User: Which surface of the target does this binder cover?

The target, a SUF system NifU family Fe-S cluster assembly protein from Roseimicrobium: MLTPEVCEAVLRDHYRNPRHRGVCEGALQREKVENPACGDVVTLTLCLSSEPEPAITCARFEGAGCAASQAGASLVLSMVQGLKTEEASRLLDRFCEVMTSGSADPEAHHEEFGDAGALLSLARFPARVVCATLAAQLLRAVLAEQG

The starting binder, an 80-residue miniprotein: REEAFAEIRKAFEELGIEFDADMRIFLMFEFDAAEQAMDVDEALERFLDFIRENAEAFKSGDFDEISRLASRLQRELRAQ

Predicted structure:
Amino acid sequence: MLTPEVCEAVLRDHYRNPRHRGVCEGALQREKVENPACGDVVTLTLCLSSEPEPAITCARFEGAGCAASQAGASLVLSMVQGLKTEEASRLLDRFCEVMTSGSADPEAHHEEFGDAGALLSLARFPARVVCATLAAQLLRAVLAEQG
Amino acid sequence: REEAFAEIRKAFEELGIEFDADMRIFLMFEFDAAEQAMDVDEALERFLDFIRENAEAFKSGDFDEISRLASRLQRELRAQ
Repeated sequence: MLTPEVCEAVLRDHYRNPRHRGVCEGALQREKVENPACGDVVTLTLCLSSEPEPAITCARFEGAGCAASQAGASLVLSMVQGLKTEEASRLLDRFCEVMTSGSADPEAHHEEFGDAGALLSLARFPARVVCATLAAQLLRAVLAEQG
Repeated sequence: REEAFAEIRKAFEELGIEFDADMRIFLMFEFDAAEQAMDVDEALERFLDFIRENAEAFKSGDFDEISRLASRLQRELRAQ
């Protein structure tokens, strides 16, 4: 359940204790994005399993940024770990669509996004949406280049 | 932290502004940003000033403007 109290706890946990921080050892891809509005920077490294249906075996982030970008990266990378790239791309496209819609109810999307649905609490605040989706936008762009 | 947010809620009440769950979560992120730049008492004072100086945006629910103002505040805090 993503009640408001649970959303707050999930978000605070992920920006204070971010998951998947670091660099994927042996990664061939290292991508970077900067949020010009607040100067946030996210760098991703990514490892994929073998074709024909590659899966994300490692996805990690580094960077300096606001709490919203840290929580966003932590939750989004947790959401896509182990998924086939095609599934991850669809999920990321959907997540970014809902986040940029202007308003969204975390409870309505809990089955769809898991704990990453807590980020939807920020959908009404455009500058925070940019921060919260920084890693998701970078990852979806990287995955689109793979396909 | 709960004490800081009790003061923030009180400021919203004094200004006649609704303090819903989305606003609380938004302000949690903004307050934590201020707290990274200064001690908690100074952060609270700065944050209360921010709310009071921009009360019209909060009252009208102009979330685009609130977001722009918050981003400006974060940039100012980072420049210190």

Reply: Its second and fourth helices cover the target's helical residues around Leu11, Ala67 and Leu122, plus the loops bearing Cys38 and Phe125. All structures and binding effects here are model predictions, with no experiment behind them. Each step is compared with the template, the best design so far.

User: What happens with the binder's methionine 23 to valine, isoleucine 25 to asparagine and aspartate 64 to glutamate?

Reply: Met23 and Ile25, in helix 2, touch the target's Phe125 and its Glu8 and Ser121, respectively; Asp64, in helix 4, grazes its Pro126. The variant underperforms in silico. It has no reliable pose, so blaming lost hydrophobic contact is only a guess.

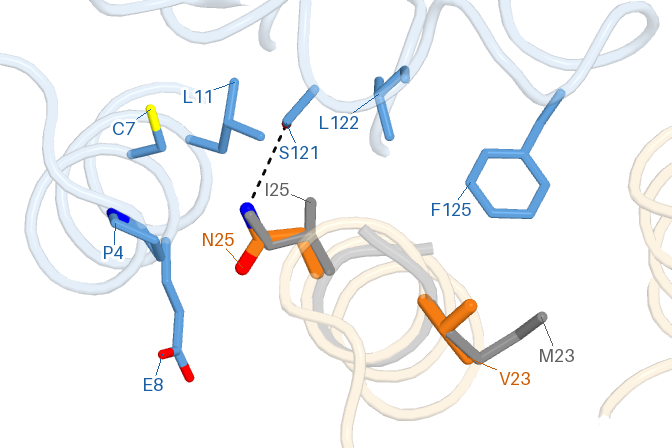
Isoleucine 25 to asparagine and methionine 23 to valine near the target's Glu8, Ser121 and Phe125, with old side chains gray, new ones orange and target residues blue. The close-ups each come from a single predicted structure, whose polar contacts are dashed; some don't hold up in repeat predictions, and the text doesn't count them.

User: And methionine 23 to serine with phenylalanine 26 to tyrosine?

Reply: Both lie against the target's Phe125, and Phe26 also meets its Arg128. The pair is predicted to be severely damaging. Its placement is uncertain, but added hydroxyls may suit this greasy spot poorly.

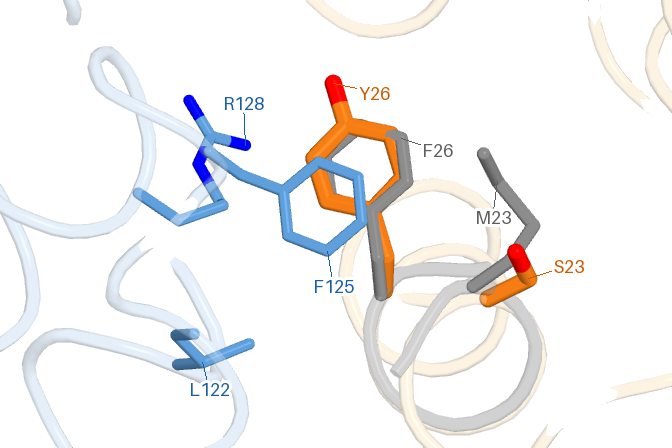
Phenylalanine 26 to tyrosine and methionine 23 to serine by the target's Phe125.

User: Suppose phenylalanine 26 to tyrosine comes with arginine 78 to tyrosine?

Reply: Phe26 touches the target's Phe125 and Arg128; Arg78, in helix 4, bonds to its Cys38 backbone and Asp40. This underperforms in silico. Tyr26 keeps both neighbors, but Tyr78 holds nothing steadily and Met23 leaves Phe125; either loss could contribute.

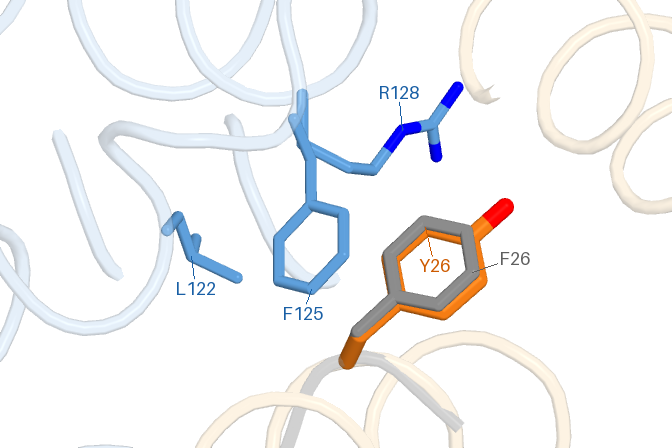
Phenylalanine 26 to tyrosine beside the target's Phe125 and Arg128.

User: How about isoleucine 25 to valine, glutamate 30 to leucine and phenylalanine 63 to tyrosine?

Reply: Ile25 meets the target's Glu8 and Ser121, Glu30 pairs with its Arg128, and Phe63 rests against its Arg124 and Phe125. The set is predicted to be damaging. Val25 trades Glu8 for Leu122 and Tyr63 hydrogen-bonds to Arg124, but Leu30 cannot form the salt bridge, a plausible cost.

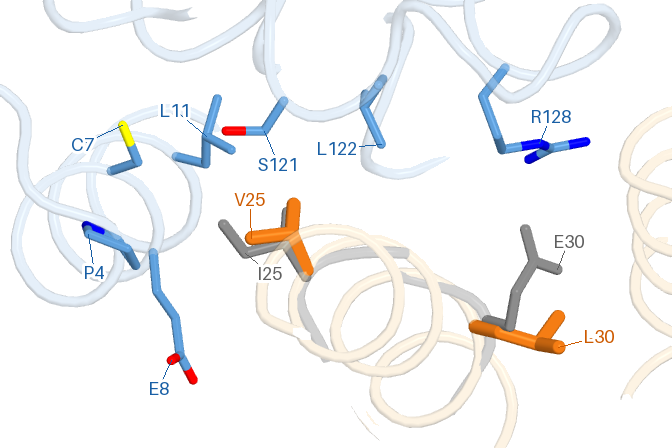
Isoleucine 25 to valine and glutamate 30 to leucine near the target's Ser121 and Arg128.

User: What of phenylalanine 29 to alanine, glutamate 30 to aspartate and phenylalanine 63 to tyrosine?

Reply: Phe29 nestles among the target's Leu11, Tyr15, Ala67, Ala68, Ala71 and Leu122; Glu30 and Phe63 engage its Arg128 and Arg124–Phe125. In silico, this underperforms. Asp30 and Tyr63 preserve their contacts, while Ala29 reaches only Tyr15, so an emptied hydrophobic pocket is the likeliest cause.

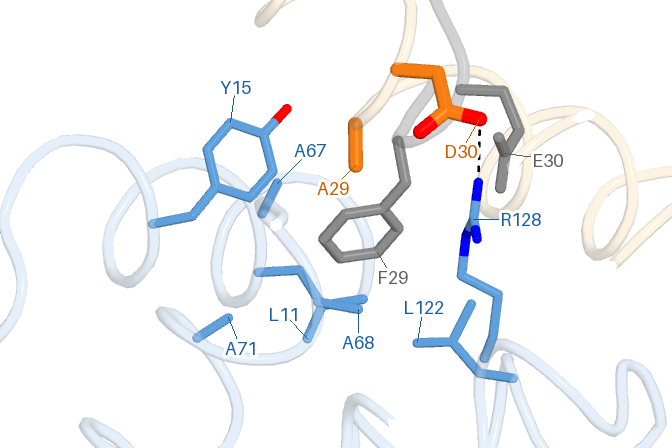
Phenylalanine 29 to alanine and glutamate 30 to aspartate near the target's Leu11, Leu122 and Arg128.

User: Take phenylalanine 26 to methionine, glutamate 30 to aspartate and serine 67 to tyrosine.

Reply: The binder's Phe26 and Glu30 flank the target's Arg128, and Ser67 adjoins its Phe125 and Ala127. The prediction is that these swaps are damaging. No trustworthy pose emerges; tyrosine might crowd the space serine occupies.

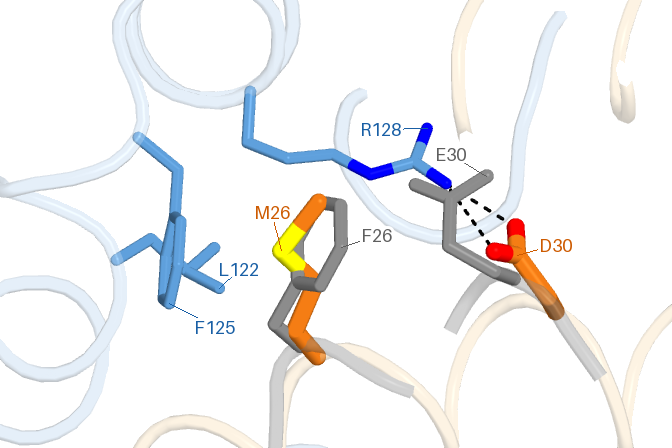
Phenylalanine 26 to methionine and glutamate 30 to aspartate around the target's Arg128.

User: And aspartate 22 to tryptophan, glutamate 30 to tyrosine and arginine 78 to leucine?

Reply: These form salt bridges with the target's Arg124, Arg128 and Asp40, respectively. The variant underperforms badly in silico. Its position is unresolved, though replacing complementary charges with bulky neutral groups may be responsible.

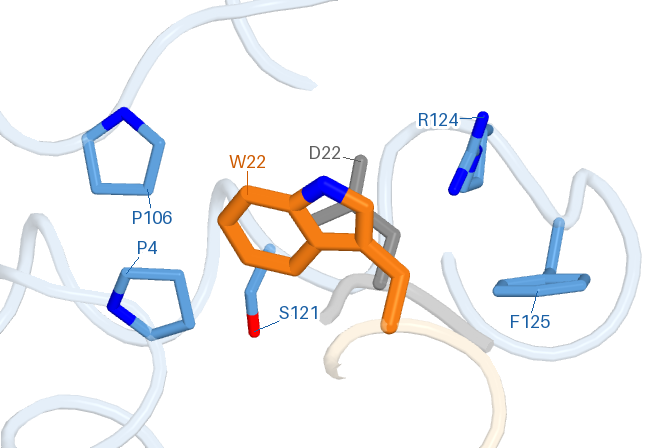
Aspartate 22 to tryptophan near the target's Arg124 and Phe125.

User: What about aspartate 22 to tryptophan, phenylalanine 63 to tryptophan and serine 71 to tryptophan?

Reply: Asp22 and Phe63 contact the target's Arg124, and Ser71 hydrogen-bonds to its Arg128. Together the swaps are predicted to be highly damaging. Without a dependable pose, overcrowding by the large rings remains conjecture.

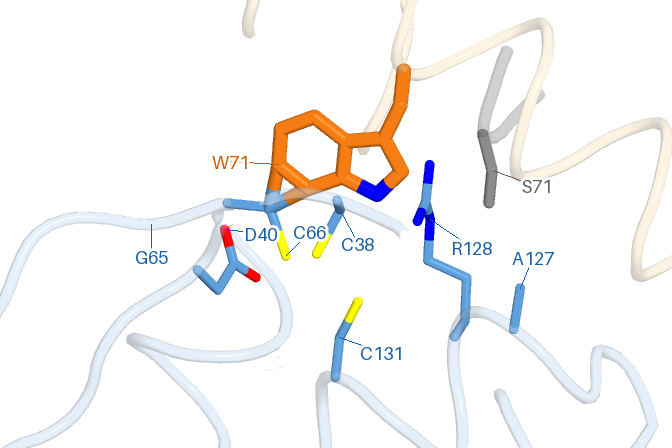
Serine 71 to tryptophan near the target's Cys38, Ala127 and Arg128.

User: How do aspartate 22 to glutamine and alanine 33 to threonine fare?

Reply: Asp22 pairs with the target's Arg124, while Ala33, farther along helix 2, has no lasting contact. This outperforms the template in silico by a wide margin and replaces it. Gln22 hydrogen-bonds to Arg124, and Thr33 touches the target's Cys66 and bonds to its Ala67 backbone. The binder's Gln36 gains bonds to the target's Tyr15 and Gly65 backbone, and its Asp32 trades a Tyr15 bond for an Arg12 salt bridge. Better anchoring of this end of the helix may explain the gain, though neither swap is isolated.

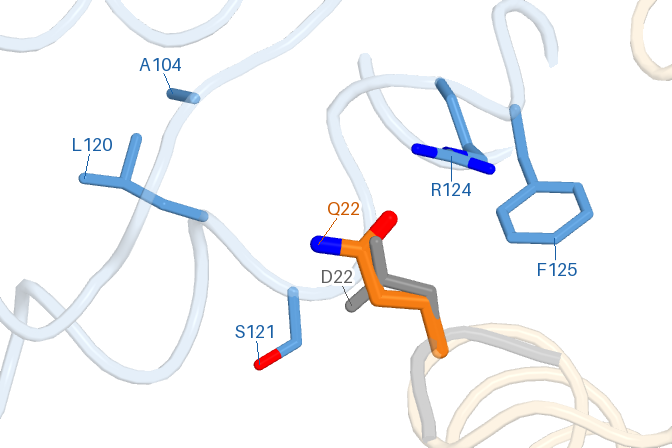
Aspartate 22 to glutamine beside the target's Arg124.

User: From that template, what about arginine 68 to glutamine and arginine 75 to asparagine?

Reply: In helix 4, Arg68 brushes the target's Ala127 and Arg75 bonds to its Ala37 backbone. The pair is predicted to be tolerated, with little change, and the template stays. Both contacts persist, suggesting neither needs a positive charge.

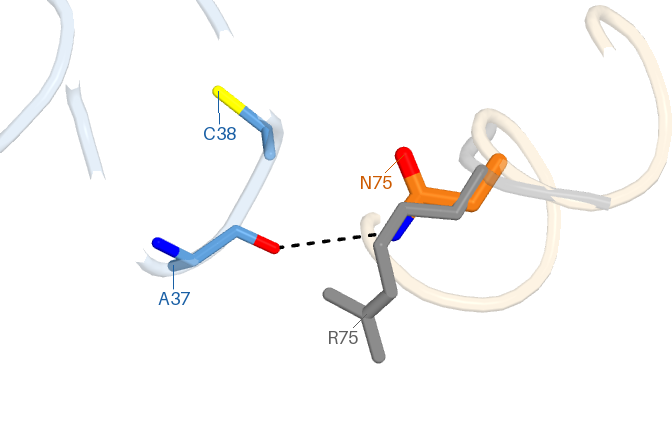
Arginine 75 to asparagine by the target's Ala37 and Cys38.

User: And glutamate 30 to leucine, glutamate 35 to histidine and glutamine 74 to alanine?

Reply: Glu30 pairs with the target's Arg128, which Gln74 skims; Glu35 has no regular partner. The design underperforms sharply in silico. The pose is doubtful, but losing that salt bridge is again a suspect.

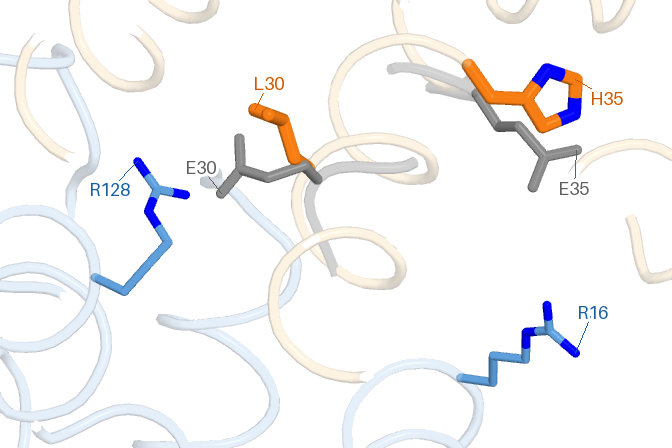
Glutamate 30 to leucine and glutamate 35 to histidine, with the target's Arg128 and Arg16.

User: Consider methionine 23 to tryptophan, phenylalanine 63 to tyrosine and serine 67 to alanine.

Reply: All three touch the target's Phe125, and Ser67 also bonds to its Ala127 backbone. This step is predicted to be very damaging. Tyr63 adds a bond to Arg124, but Ala67 loses the backbone bond and Phe125. The binder's Thr33 and Gln36 also lose contacts, so changes here may loosen the interface farther away.

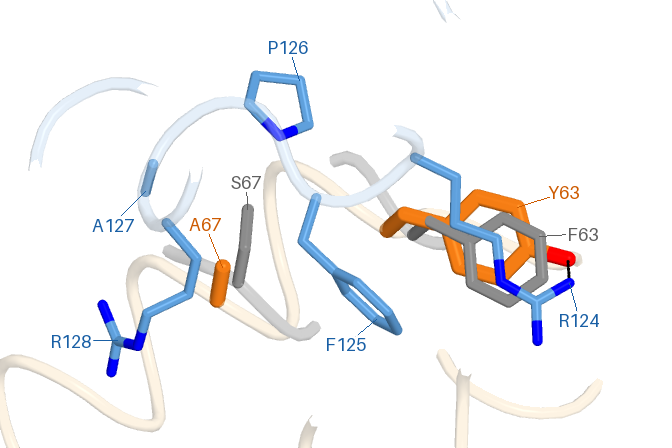
Serine 67 to alanine and phenylalanine 63 to tyrosine along the target's Arg124 to Arg128.

User: What about phenylalanine 26 to methionine and phenylalanine 29 to leucine?

Reply: Phe26 meets the target's Phe125 and Arg128, and Phe29 fills the pocket by its Leu11. In silico, the pair underperforms heavily. Met26 adds the target's Leu122 and Leu29 loses only its Ala71, changes too modest to explain the drop; perhaps flat rings fit more snugly.

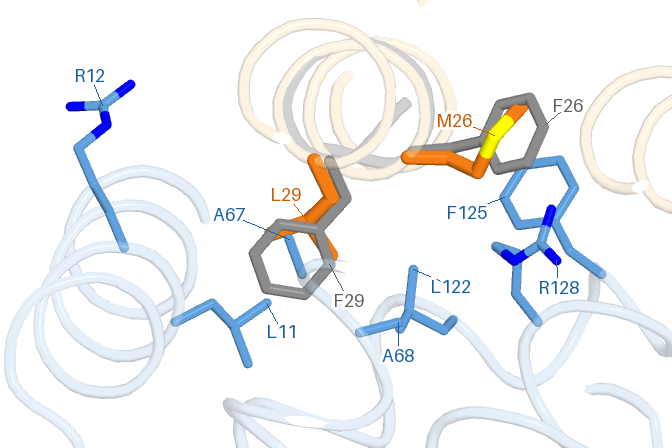
Phenylalanine 29 to leucine and phenylalanine 26 to methionine near the target's Leu11, Leu122 and Phe125.

User: And isoleucine 25 to glutamate with phenylalanine 63 to valine?

Reply: Ile25 lies against the target's Glu8 and Ser121, Phe63 against its Arg124 and Phe125. The swaps are predicted to be strongly damaging. No pose is convincing, but Glu25 could repel Glu8, and valine offers less surface than a ring.

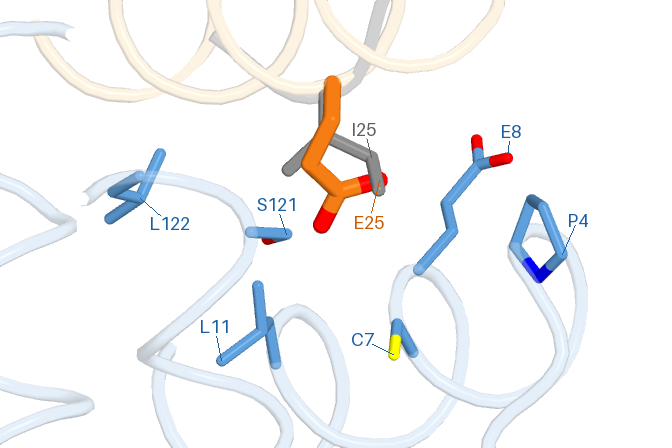
Isoleucine 25 to glutamate near the target's Glu8 and Ser121.

User: How about phenylalanine 63 to tryptophan and serine 71 to glycine?

Reply: Phe63 covers the target's Arg124 and Phe125, and Ser71 bonds to its Arg128. This underperforms in silico. Trp63 keeps its neighbors, Gly71 loses the bond, and the binder shifts, parting its Asp20, Met23 and Phe26 from the target's Arg124, Phe125 and Arg128, respectively. Extra bulk or the missing bond could cause that.

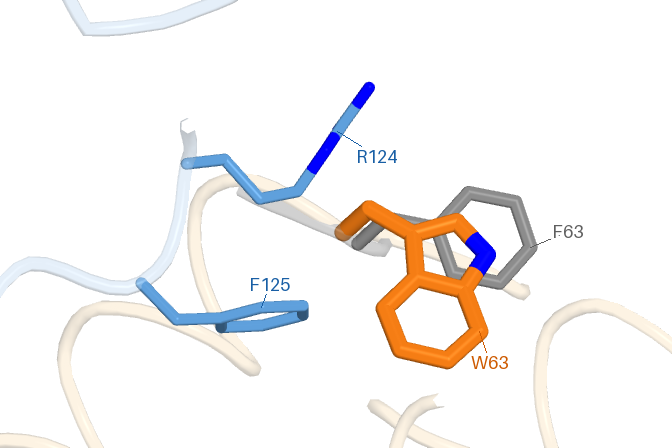
Phenylalanine 63 to tryptophan by the target's Arg124 and Phe125, with the old binder laid onto the new pose.

User: What follows from aspartate 20 to glycine and arginine 75 to serine?

Reply: Asp20, in the loop before helix 2, pairs with the target's Arg124; Arg75 bonds to its Ala37 backbone. The step is predicted to be deeply damaging. Neither replacement keeps a contact, so losing these polar anchors probably matters.

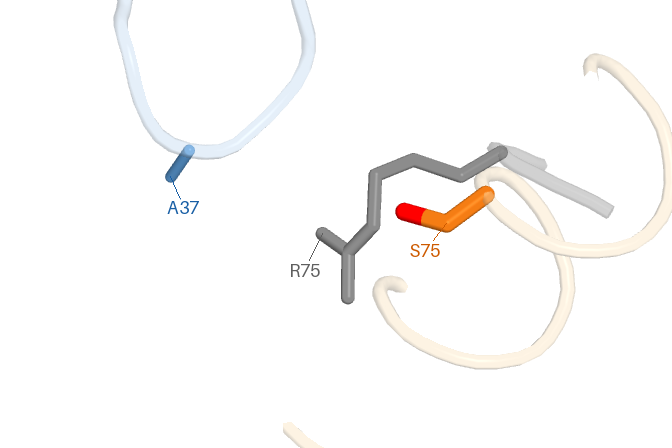
Arginine 75 to serine by the target's Ala37.

User: And glutamine 22 to serine, aspartate 32 to glutamate and aspartate 64 to alanine?

Reply: Gln22 bonds to the target's Arg124, Asp32 engages its Arg12 and Tyr15, and Asp64 touches its Pro126. The set is predicted to be advantageous and becomes the template. Ser22 keeps the bond, while Glu32 stays against Tyr15 and pairs with the target's Arg16 instead. Glutamate's longer reach may help, as may nonpolar Ala64 against the proline, but credit cannot be divided.

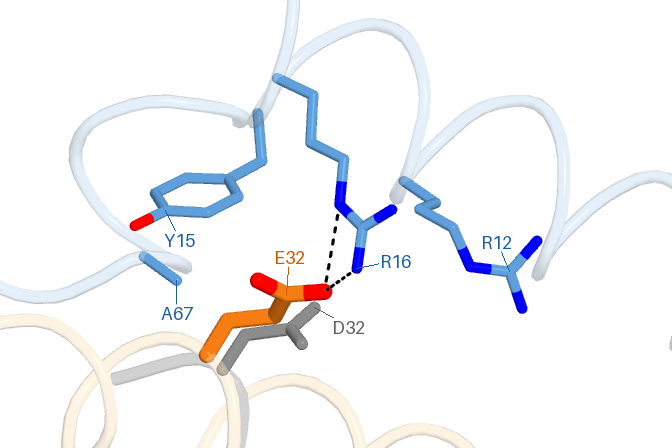
Aspartate 32 to glutamate among the target's Arg12, Tyr15 and Arg16.

User: What do arginine 68 to glutamate and glutamine 74 to isoleucine do?

Reply: They only graze the target's Ala127 and Arg128, respectively. The variant underperforms the new template in silico. Its contacts are essentially unchanged and offer no explanation.

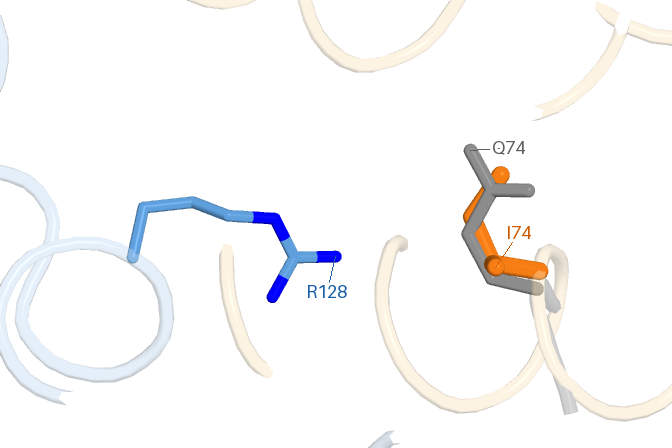
Glutamine 74 to isoleucine near the target's Arg128.

User: And serine 60 to arginine with arginine 68 to glutamate?

Reply: Ser60, in helix 3, has no stable target contact, and Arg68 brushes the target's Ala127. The pair is predicted to be damaging. Both contact patterns persist, though the binder's Arg1 nears the target's like-charged Arg12. Glu68 is a suspect, being shared with the previous step, but is never tried alone.

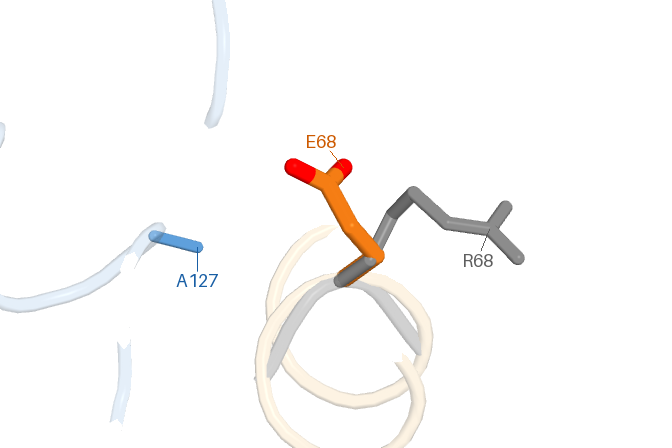
Arginine 68 to glutamate near the target's Ala127.

User: Which design is best overall, and what does this target want?

Reply: The best carries Ser22, Glu32, Thr33 and Ala64. It far outperforms the start in silico, with a confidently modelled interface.

Its sequence: REEAFAEIRKAFEELGIEFDASMRIFLMFEFETAEQAMDVDEALERFLDFIRENAEAFKSGDFAEISRLASRLQRELRAQ

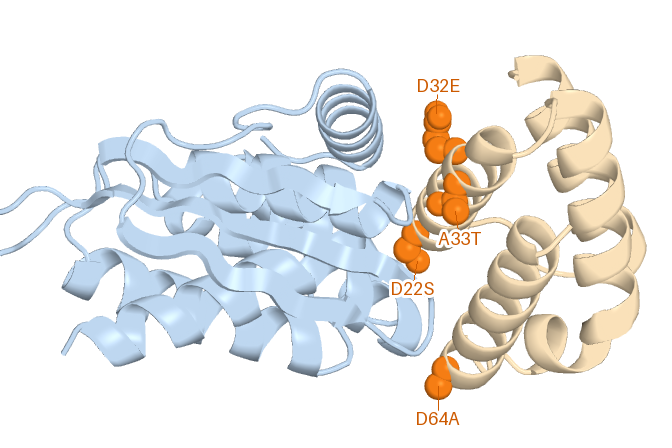
The final complex, with the target pale blue, the binder pale orange and side chains differing from the start as orange spheres.

The predictions favor a hydrophobic center: the binder's Phe29 in the target's Leu11–Leu122 pocket, Ile25 nearby, and Met23, Phe26 and Phe63 around the target's Phe125.

Around that, they favor acidic side chains at binder positions 20, 30 and 32, facing the target's Arg124, Arg128 and Arg16. Neutral hydrogen-bonding residues suit binder positions 22, 33, 36, 67 and 71, nonpolar alanine fits at 64, and positions 75 and 78 should reach the target's Ala37–Cys38 backbone.

They disfavor shrinking or polarizing the center, adding tryptophans, stripping the outer polar anchors and placing glutamate at binder position 68. Because the swaps come in groups, each single-position preference remains an inference.